Biochemist: The target is a T9SS type A sorting domain-containing protein from Flavobacteriaceae: NHVINPSTQTNIEGLSIYPNPVNNQRTFINIASKLSLIKNIEVFDVLGKRVFTTVLSGKELNISNLRKGVYILRITENNISESRKLVIK

The starting antibody Fv, with heavy (HC) and light (LC) chains each numbered sequentially, is: VH: QVQLQQSGSEMARPGASVKLPCKASGDTSNIYVMHWVKQRHGHGPEWIGNIFPPFGVINYAEKFKNKVTLTVDRSSRTVYMHLSRLTSEDSAVYYCTRGDGDTAFEYWGQGTSLTVSS VL: DILMTQTPLSLPVSLGDQASISCRSSQNLVEDDGDTYLEWYLQRPGQSPKLLIYKVSNRASGVPDRFSGSGSGTDFTLKISRVEAEDLGIYYCFQLYNLRLTFGGGTKLEIK

Structure prediction before any mutation:
């Protein structure tokens, strides 16, 4: 028995990032959602600095320029934003 | 416009602990790290540490990692800085502050003046 | 550790003078993204610090254009083209390179 929330667009349905944690030798991670629309990605470090932004039309976010550490991604799709913690080992 | 409310002054005895609040109000659409800064009278500011409330990510400056514990009460939008084993060296103004992603410390609380004395 | 050295420690001025404050870091502050996260703050007596300049040369919202920042690498300067009474106080530079967050020691701008 499960409850499906009504379709008030308050979240990005099916949003996931993987792999997470990710090895720092990997070039990309995947950002997926049910609608798979264009996404604006903002990456913040643990100091709160916005270290880069990009627009994704596919699933792959290039992480090759990120050092090991913890990051916060703010992901915007269809004017709805959610955040995820990314761990790069 | 973010506003950060702190208590005005606190008094404590050596060896005690104190819990300093910082309550955020205003626009919450920009979720960012909350920093704490210590400033002793006649000295420059020192960064203590920060907390990223949505994910519980906490960082401390090495000097403060055994002195300070940061916590958050999300329901009241209040971050707390816990100071333990107080000495006179802990007497200072303590600021909470946060930035907007491009700046470290754009919004500042008014500061809490902590006095530790016998 | 990244040391931030400010000079002068005290800068007496007359109103209307130009003022120049120096900040030197013990190492290069340019991040991998090509940006330099060097900031300037003013602390007036009895008040919290106020952000003036971020990323070396960008004025924060509401900061008058008489304030300008410049520099690169290890050497940074804050200039005030015409000092006004509201500009008096202590100026701090600040850096947030590679998880090391440090302030300079301060420069007091005061009437001679």
């Amino acid at each position: 028995n499960h409850v499906i929330n009504p379709s008030t667009q308050t979240n990005i349905e099916g949003l996931s990032i993987y792999p997470n944690p990710v090895n720092n030798q990997r070039t990309f991670i995947n950002i997926a959602s049910k609608l798979s629309l264009i996404k604006n990605i903002e990456v913040f470090d643990v100091l709160g600095k916005r270290v880069f932004t990009t627009v994704l039309s596919g699933k792959e976010l290039n992480i090759s320029n990120l050092r090991k550490g913890v990051y916060i991604l703010r992901i915007t799709e269809n004017n709805i934003s959610e955040s995820r913690k990314l761990v790069i080992k | 416009q973010v506003q950060l409310q702190q208590s005005g002054s606190e008094m404590a005895r050596p060896g005690a602990s104190v819990k300093l609040p910082c309550k955020a109000s205003g626009d919450t659409s920009n979720i960012y790290v909350m920093h704490w800064v210590k400033q002793r009278h006649g000295h420059g500011p020192e960064w203590i540490g920060n907390i990223f409330p949505p994910f519980g990510v906490i960082n401390y400056a090495e000097k403060f990692k055994n002195k300070v514990t940061l916590t958050v009460d999300r329901s009241s939008r209040t971050v707390y800085m816990h100071l333990s084993r107080l000495t006179s060296e802990d007497s200072a103004v303590y600021y909470c502050t946060r930035g907007d992603g491009d700046t470290a410390f754009e919004y500042w609380g008014q500061g809490t003046s902590l006095t530790v004395s016998s | 550790d990244i040391l931030m050295t400010q000079t002068p420690l005290s800068l007496p001025v007359s109103l209307g003078d130009q003022a120049s404050i120096s900040c030197r870091s013990s190492q290069n502050l340019v991040e991998d993204d090509g940006d330099t996260y060097l900031e300037w703050y003013l602390q007036r007596p009895g008040q919290s610090p106020k952000l003036l300049i971020y990323k070396v040369s960008n004025r924060a919202s509401g900061v008058p254009d008489r304030f300008s920042g410049s520099g690169s690498g290890t050497d940074f300067t804050l200039k005030i083209s015409r000092v006004e009474a509201e500009d008096l106080g202590i100026y701090y530079c600040f850096q947030l390179y590679n998880l090391r967050l440090t302030f300079g020691g301060g420069t007091k701008l005061e009437i001679k």

Structural biologist: Every structure and outcome here comes from a computed prediction of the interface, not from measurement.

Biochemist: The backbone of HC Asp100 hydrogen-bonds to target Arg50. Would HC Asp100Thr be preferred over the starting design?

Structural biologist: No, neither is predicted to bind better. Threonine keeps the backbone bond, which probably explains the tolerance, and HC Ile31 settles against target Phe44, Ile72 and Arg74. The starting design remains the incumbent.

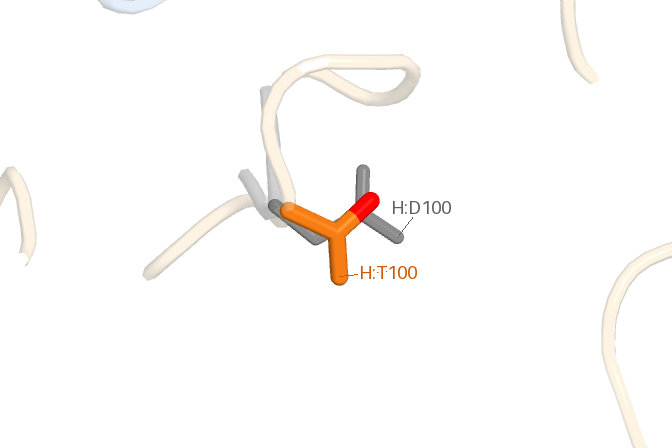
HC Asp100Thr, with the old side chain gray and the new orange; target residues, blue in other close-ups, are too distant to appear. Only one of the repeated predictions is pictured each time, with dashes for its possible hydrogen bonds; the description keeps to bonds found in a majority of the models.

Biochemist: LC Glu31 forms a salt bridge with target Lys49. Does LC Glu31Arg reduce binding?

Structural biologist: Yes, predicted binding falls, and no reliable pose emerges. Putting a positive charge beside that lysine likely turns attraction into repulsion.

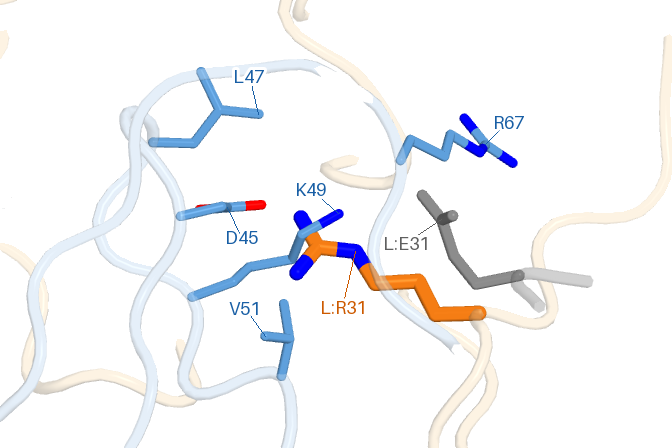
LC Glu31Arg overlaid on the earlier pose, with target Lys49 and Arg67.

Biochemist: HC Val33 grazes target Leu47 and Gly48, HC Phe55 lies against target Ile72 and Ser83 through Lys85, and LC Asn98 hydrogen-bonds to target Arg67. Does HC Val33Ile + HC Phe55Gly + LC Asn98Met make the binder stickier?

Structural biologist: No, it is modelled as about equally sticky, in a different pose. Isoleucine meets target Val46, Leu47, Gly48 and Ile72, glycine only brushes Ser83, and methionine reaches Lys68 and Gly69. Gains and losses may cancel.

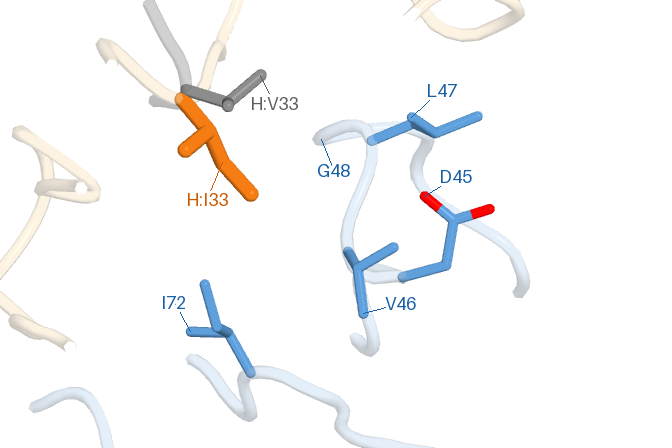
HC Val33Ile with target Val46, Leu47, Gly48 and Ile72.

Biochemist: Next is LC Asp33Asn + LC Leu96Ser + LC Asn98Gly. The aspartate skims target Val51, the leucine contacts Leu47 and Lys49, with a backbone bond to the latter, and the asparagine bonds to Arg67. Keep, cut, or indifferent?

Structural biologist: Cut; computed binding worsens. Losing leucine's nonpolar surface could matter, but the pose is uncertain and this step cannot separate the replacements.

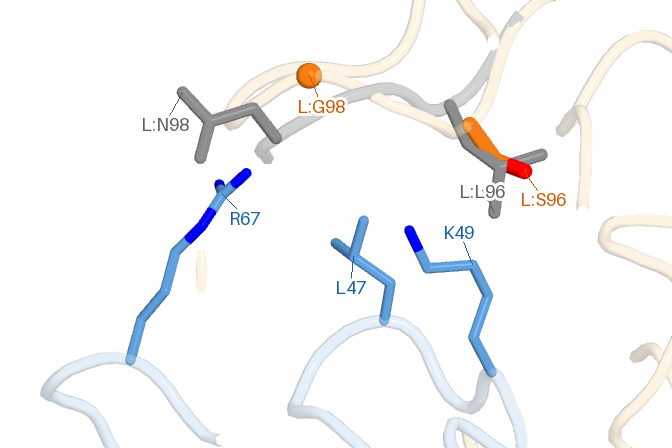
LC Leu96Ser + LC Asn98Gly overlaid on the earlier pose, with target Leu47, Lys49 and Arg67.

Biochemist: HC Ile31 grazes target Arg74, HC Val33 grazes target Leu47 and Gly48, and LC Leu99 rests on that same leucine. Would HC Ile31Val + HC Val33Phe + LC Leu99Ile be preferred over the incumbent?

Structural biologist: Yes, it is predicted to bind better and becomes the incumbent. The phenylalanine covers target Phe44, Val46, Gly48 and Ile72, while the new valine has no stable contact and the isoleucine only brushes Leu47. An aromatic ring plausibly suits this hydrophobic patch, though its contribution isn't isolated.

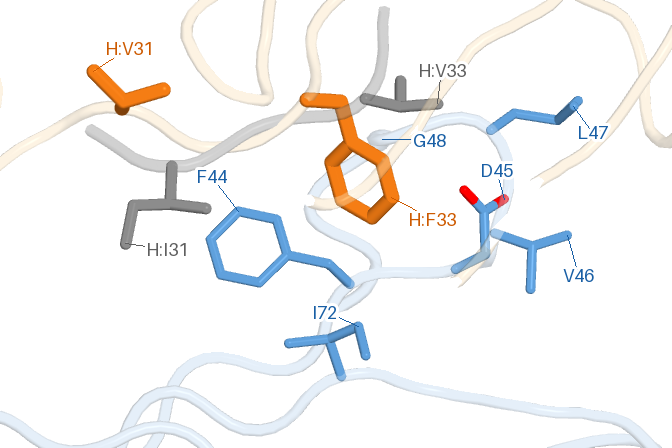
HC Val33Phe + HC Ile31Val with target Phe44, Val46, Gly48 and Ile72.

Biochemist: HC Gly101 hydrogen-bonds to target Arg50, backbone to backbone. Does HC Gly101Asn reduce binding?

Structural biologist: Yes, predicted binding drops sharply, leaving no dependable pose. That close approach may require glycine's small size or unusual backbone freedom.

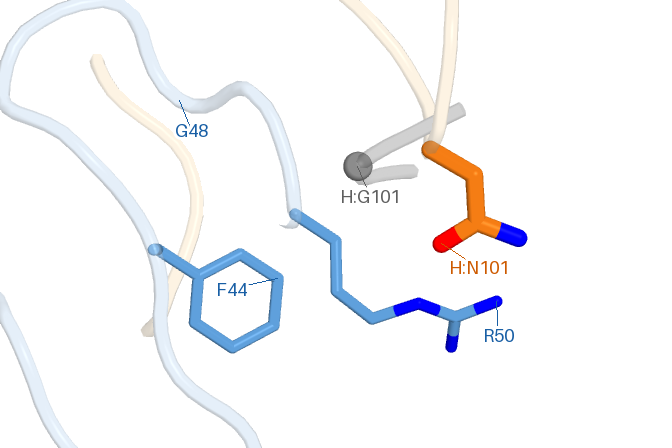
HC Gly101Asn with target Phe44, Gly48 and Arg50.

Biochemist: HC Val57 just reaches target Val46, Ile72 and Lys85. Does HC Val57Ile make the binder stickier?

Structural biologist: Yes, stickier in the prediction, so it joins the incumbent. Isoleucine sits more snugly against those residues, its extra carbon probably closing a gap while preserving valine's branched shape.

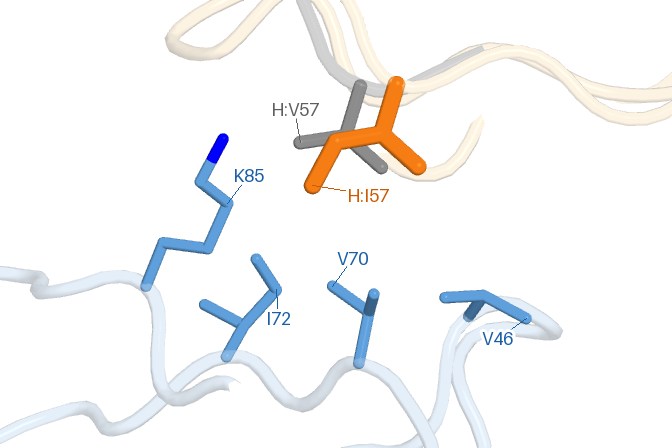
HC Val57Ile with target Val46, Val70, Ile72 and Lys85.

Biochemist: HC Ser29 skims target Arg74, HC Phe33 covers the hydrophobic patch, and LC Leu101 rests on target Leu47. Your call on HC Ser29Gly + HC Phe33Trp + LC Leu101Phe: keep, cut, or indifferent?

Structural biologist: Cut; modelled binding worsens. Glycine loses touch, tryptophan adds contact with target Leu47 and a bond to Val46's backbone, and phenylalanine stays on Leu47. Among other shifts, HC Asn50 moves its bond from target Val46 to Leu47, which HC Trp47 no longer contacts. The larger rings may crowd this loop, but no single replacement can be blamed.

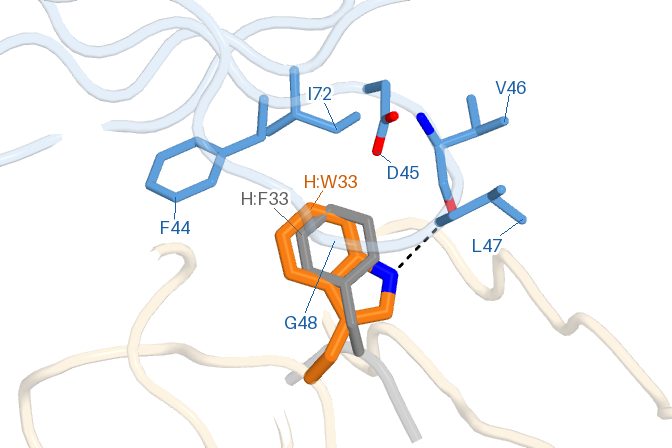
HC Phe33Trp with target Phe44, Val46, Leu47 and Ile72.

Biochemist: HC Met34 has no lasting contact with the target. Would HC Met34Ile be preferred over the incumbent?

Structural biologist: Yes, it is expected to bind better and is carried forward. Isoleucine makes no lasting contact either, so direct contacts don't explain the gain.

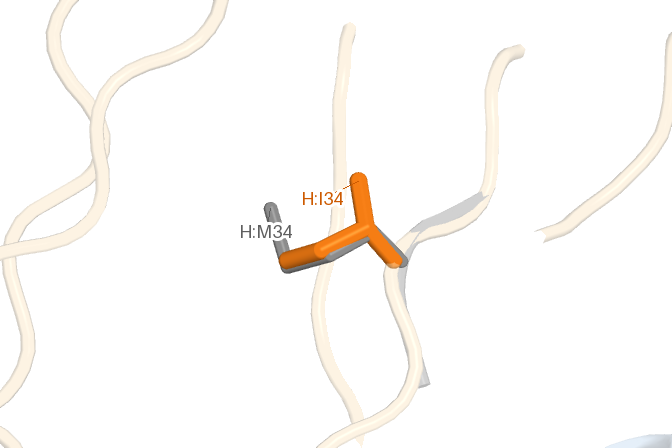
HC Met34Ile, with no target residue near enough to show.

Biochemist: HC Asn30 hydrogen-bonds to target Ser81's backbone, LC Asp33 skims target Val51, and LC Tyr97 has no consistent partner. Does HC Asn30Thr + LC Asp33Asn + LC Tyr97His reduce binding?

Structural biologist: Yes, the predicted loss is large. Neither threonine nor histidine holds a contact, though the new asparagine engages target Arg67. HC His35 and HC Trp47 also lose their hold on target Leu47, and HC Ile57 on target Lys85. Losing the Ser81 bond may unsettle the heavy chain, but the replacements are confounded.

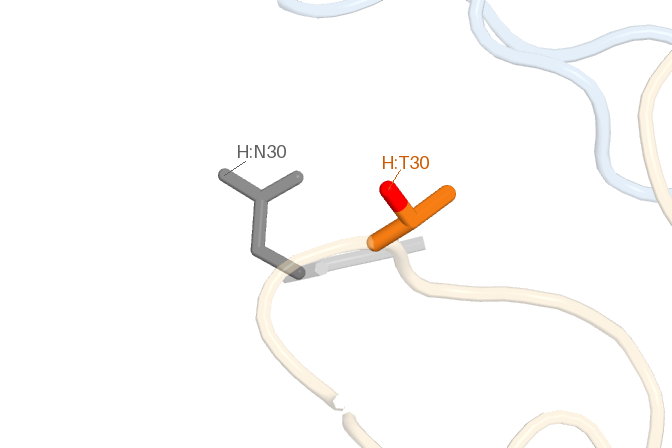
HC Asn30Thr, with the old binder overlaid on the new pose and no target residue near enough to show.

Biochemist: LC Leu101 rests on target Leu47. Does LC Leu101Ala make the binder stickier?

Structural biologist: No, it is predicted to be far less sticky, with no trustworthy pose. Alanine probably offers too little nonpolar surface to enclose the target's leucine.

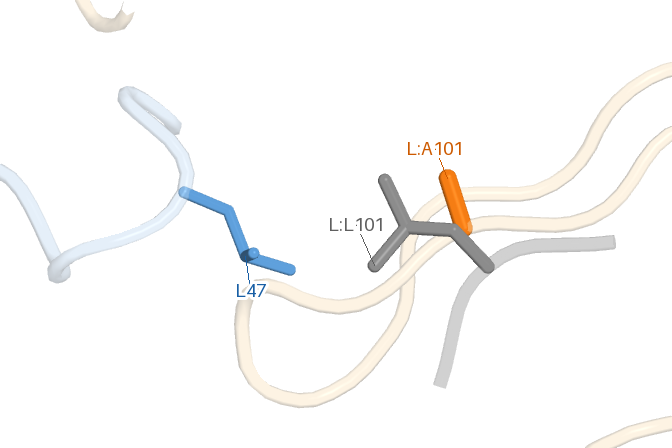
LC Leu101Ala overlaid on the earlier pose, with target Leu47.

Biochemist: LC Asn98 hydrogen-bonds to target Arg67. Give me a call on LC Asn98Gly alone: keep, cut, or indifferent?

Structural biologist: Indifferent; computed binding is flat, and the incumbent stays. Glycine's backbone bonds to target Lys49 instead, so the original bond seems replaceable.

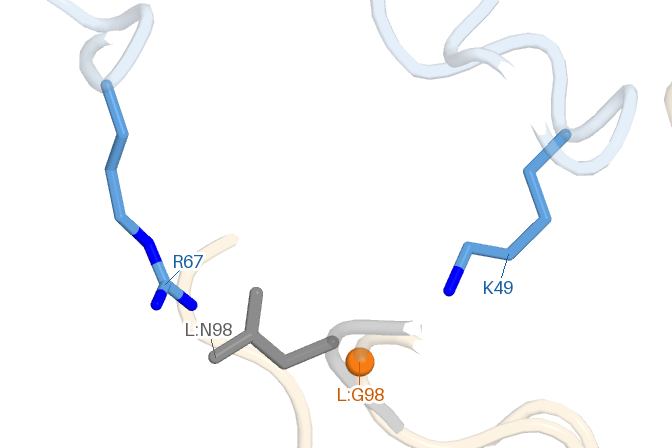
LC Asn98Gly with target Lys49 and Arg67.

Biochemist: LC Leu96 now lies against target Lys49 and bonds to it through its own backbone. Would LC Leu96Ala be preferred?

Structural biologist: No, the incumbent is predicted to bind better. The bond survives but the packing goes, suggesting that side-chain bulk against the lysine matters.

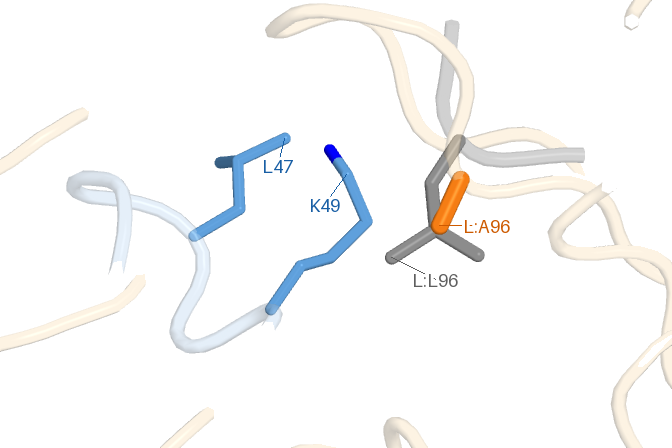
LC Leu96Ala with target Leu47 and Lys49.

Biochemist: Take LC Asp33Ser + LC Leu96His + LC Leu101Pro, whose original residues touch target Val51, Lys49 and Leu47, respectively. Does this step reduce binding?

Structural biologist: No, predicted binding holds, and the incumbent stays. Serine still skims target Val51, histidine keeps both bond and packing at Lys49, and proline rests on Leu47. Both leucines appear replaceable here when their contacts survive.

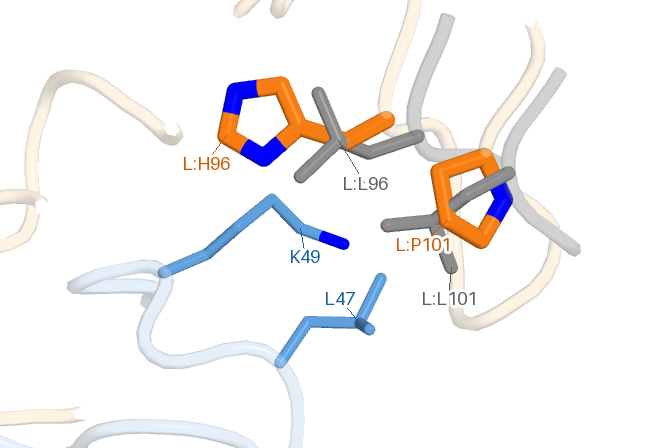
LC Leu96His + LC Leu101Pro with target Leu47 and Lys49.

Biochemist: HC Phe52 presses against target Ile72. Does HC Phe52Gly make the binder stickier?

Structural biologist: No, it is modelled as much less sticky. Glycine loses the contact, and although HC Ile57 settles onto target Ile72, it leaves Lys85, while HC Phe33 leaves target Phe44. The lost ring probably both covers the patch and positions its neighbours.

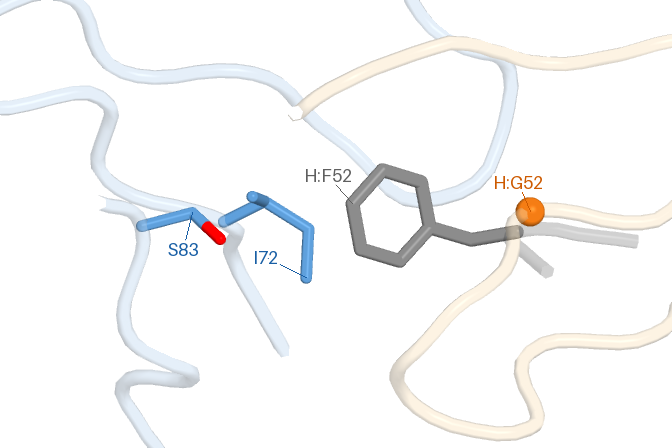
HC Phe52Gly with target Ile72 and Ser83.

Biochemist: Which design is best overall?

Structural biologist: The one carrying HC Ile31Val + HC Val33Phe + HC Met34Ile + HC Val57Ile + LC Leu99Ile: VH: QVQLQQSGSEMARPGASVKLPCKASGDTSNVYFIHWVKQRHGHGPEWIGNIFPPFGIINYAEKFKNKVTLTVDRSSRTVYMHLSRLTSEDSAVYYCTRGDGDTAFEYWGQGTSLTVSS VL: DILMTQTPLSLPVSLGDQASISCRSSQNLVEDDGDTYLEWYLQRPGQSPKLLIYKVSNRASGVPDRFSGSGSGTDFTLKISRVEAEDLGIYYCFQLYNIRLTFGGGTKLEIK

It is predicted to bind far better than the start, with moderate confidence in the interface. In this structure, HC Val31 does lie against target Phe44, Ile72 and Arg74, and LC Ile99 against target Leu47.

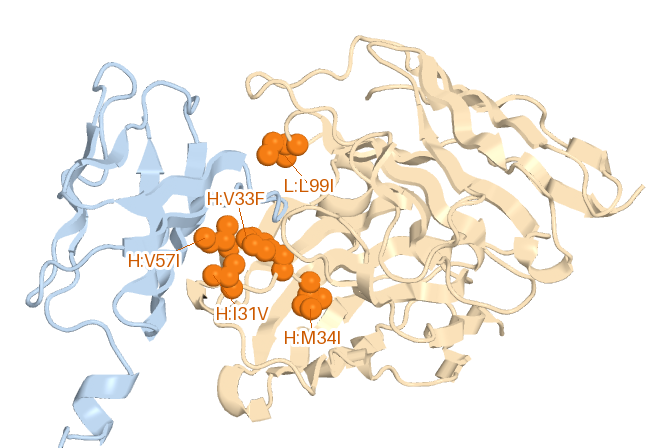
The final complex, with the target pale blue, the binder pale orange and side chains that differ from the start as orange spheres.

Biochemist: So what does this target want from a binder?

Structural biologist: The predictions favor well-fitted hydrophobic cover over target Phe44, Val46 and Ile72, with phenylalanines at HC 33 and 52, and isoleucine at HC 57 reaching target Lys85. They also favor isoleucine at HC 34, for unclear reasons. LC 101 needs enough nonpolar surface for target Leu47, and LC 96 enough bulk for target Lys49. Leucine serves at both, with proline and histidine, respectively, tolerated in combination.

The favored design faces target Lys49, Arg50 and Arg67 with acidic LC Glu31, HC Asp102 and LC Asp32, though only the first is probed. It also keeps HC Gly101 for backbone pairing, whereas HC 100 and LC 98 tolerate some change.

The predictions argue against reversing the charge at LC 31, enlarging HC Gly101, or stripping the side chains at HC 52, LC 96 or LC 101. Tryptophan at HC 33 and loss of HC Asn30 also warrant caution, though that evidence comes only from combined replacements.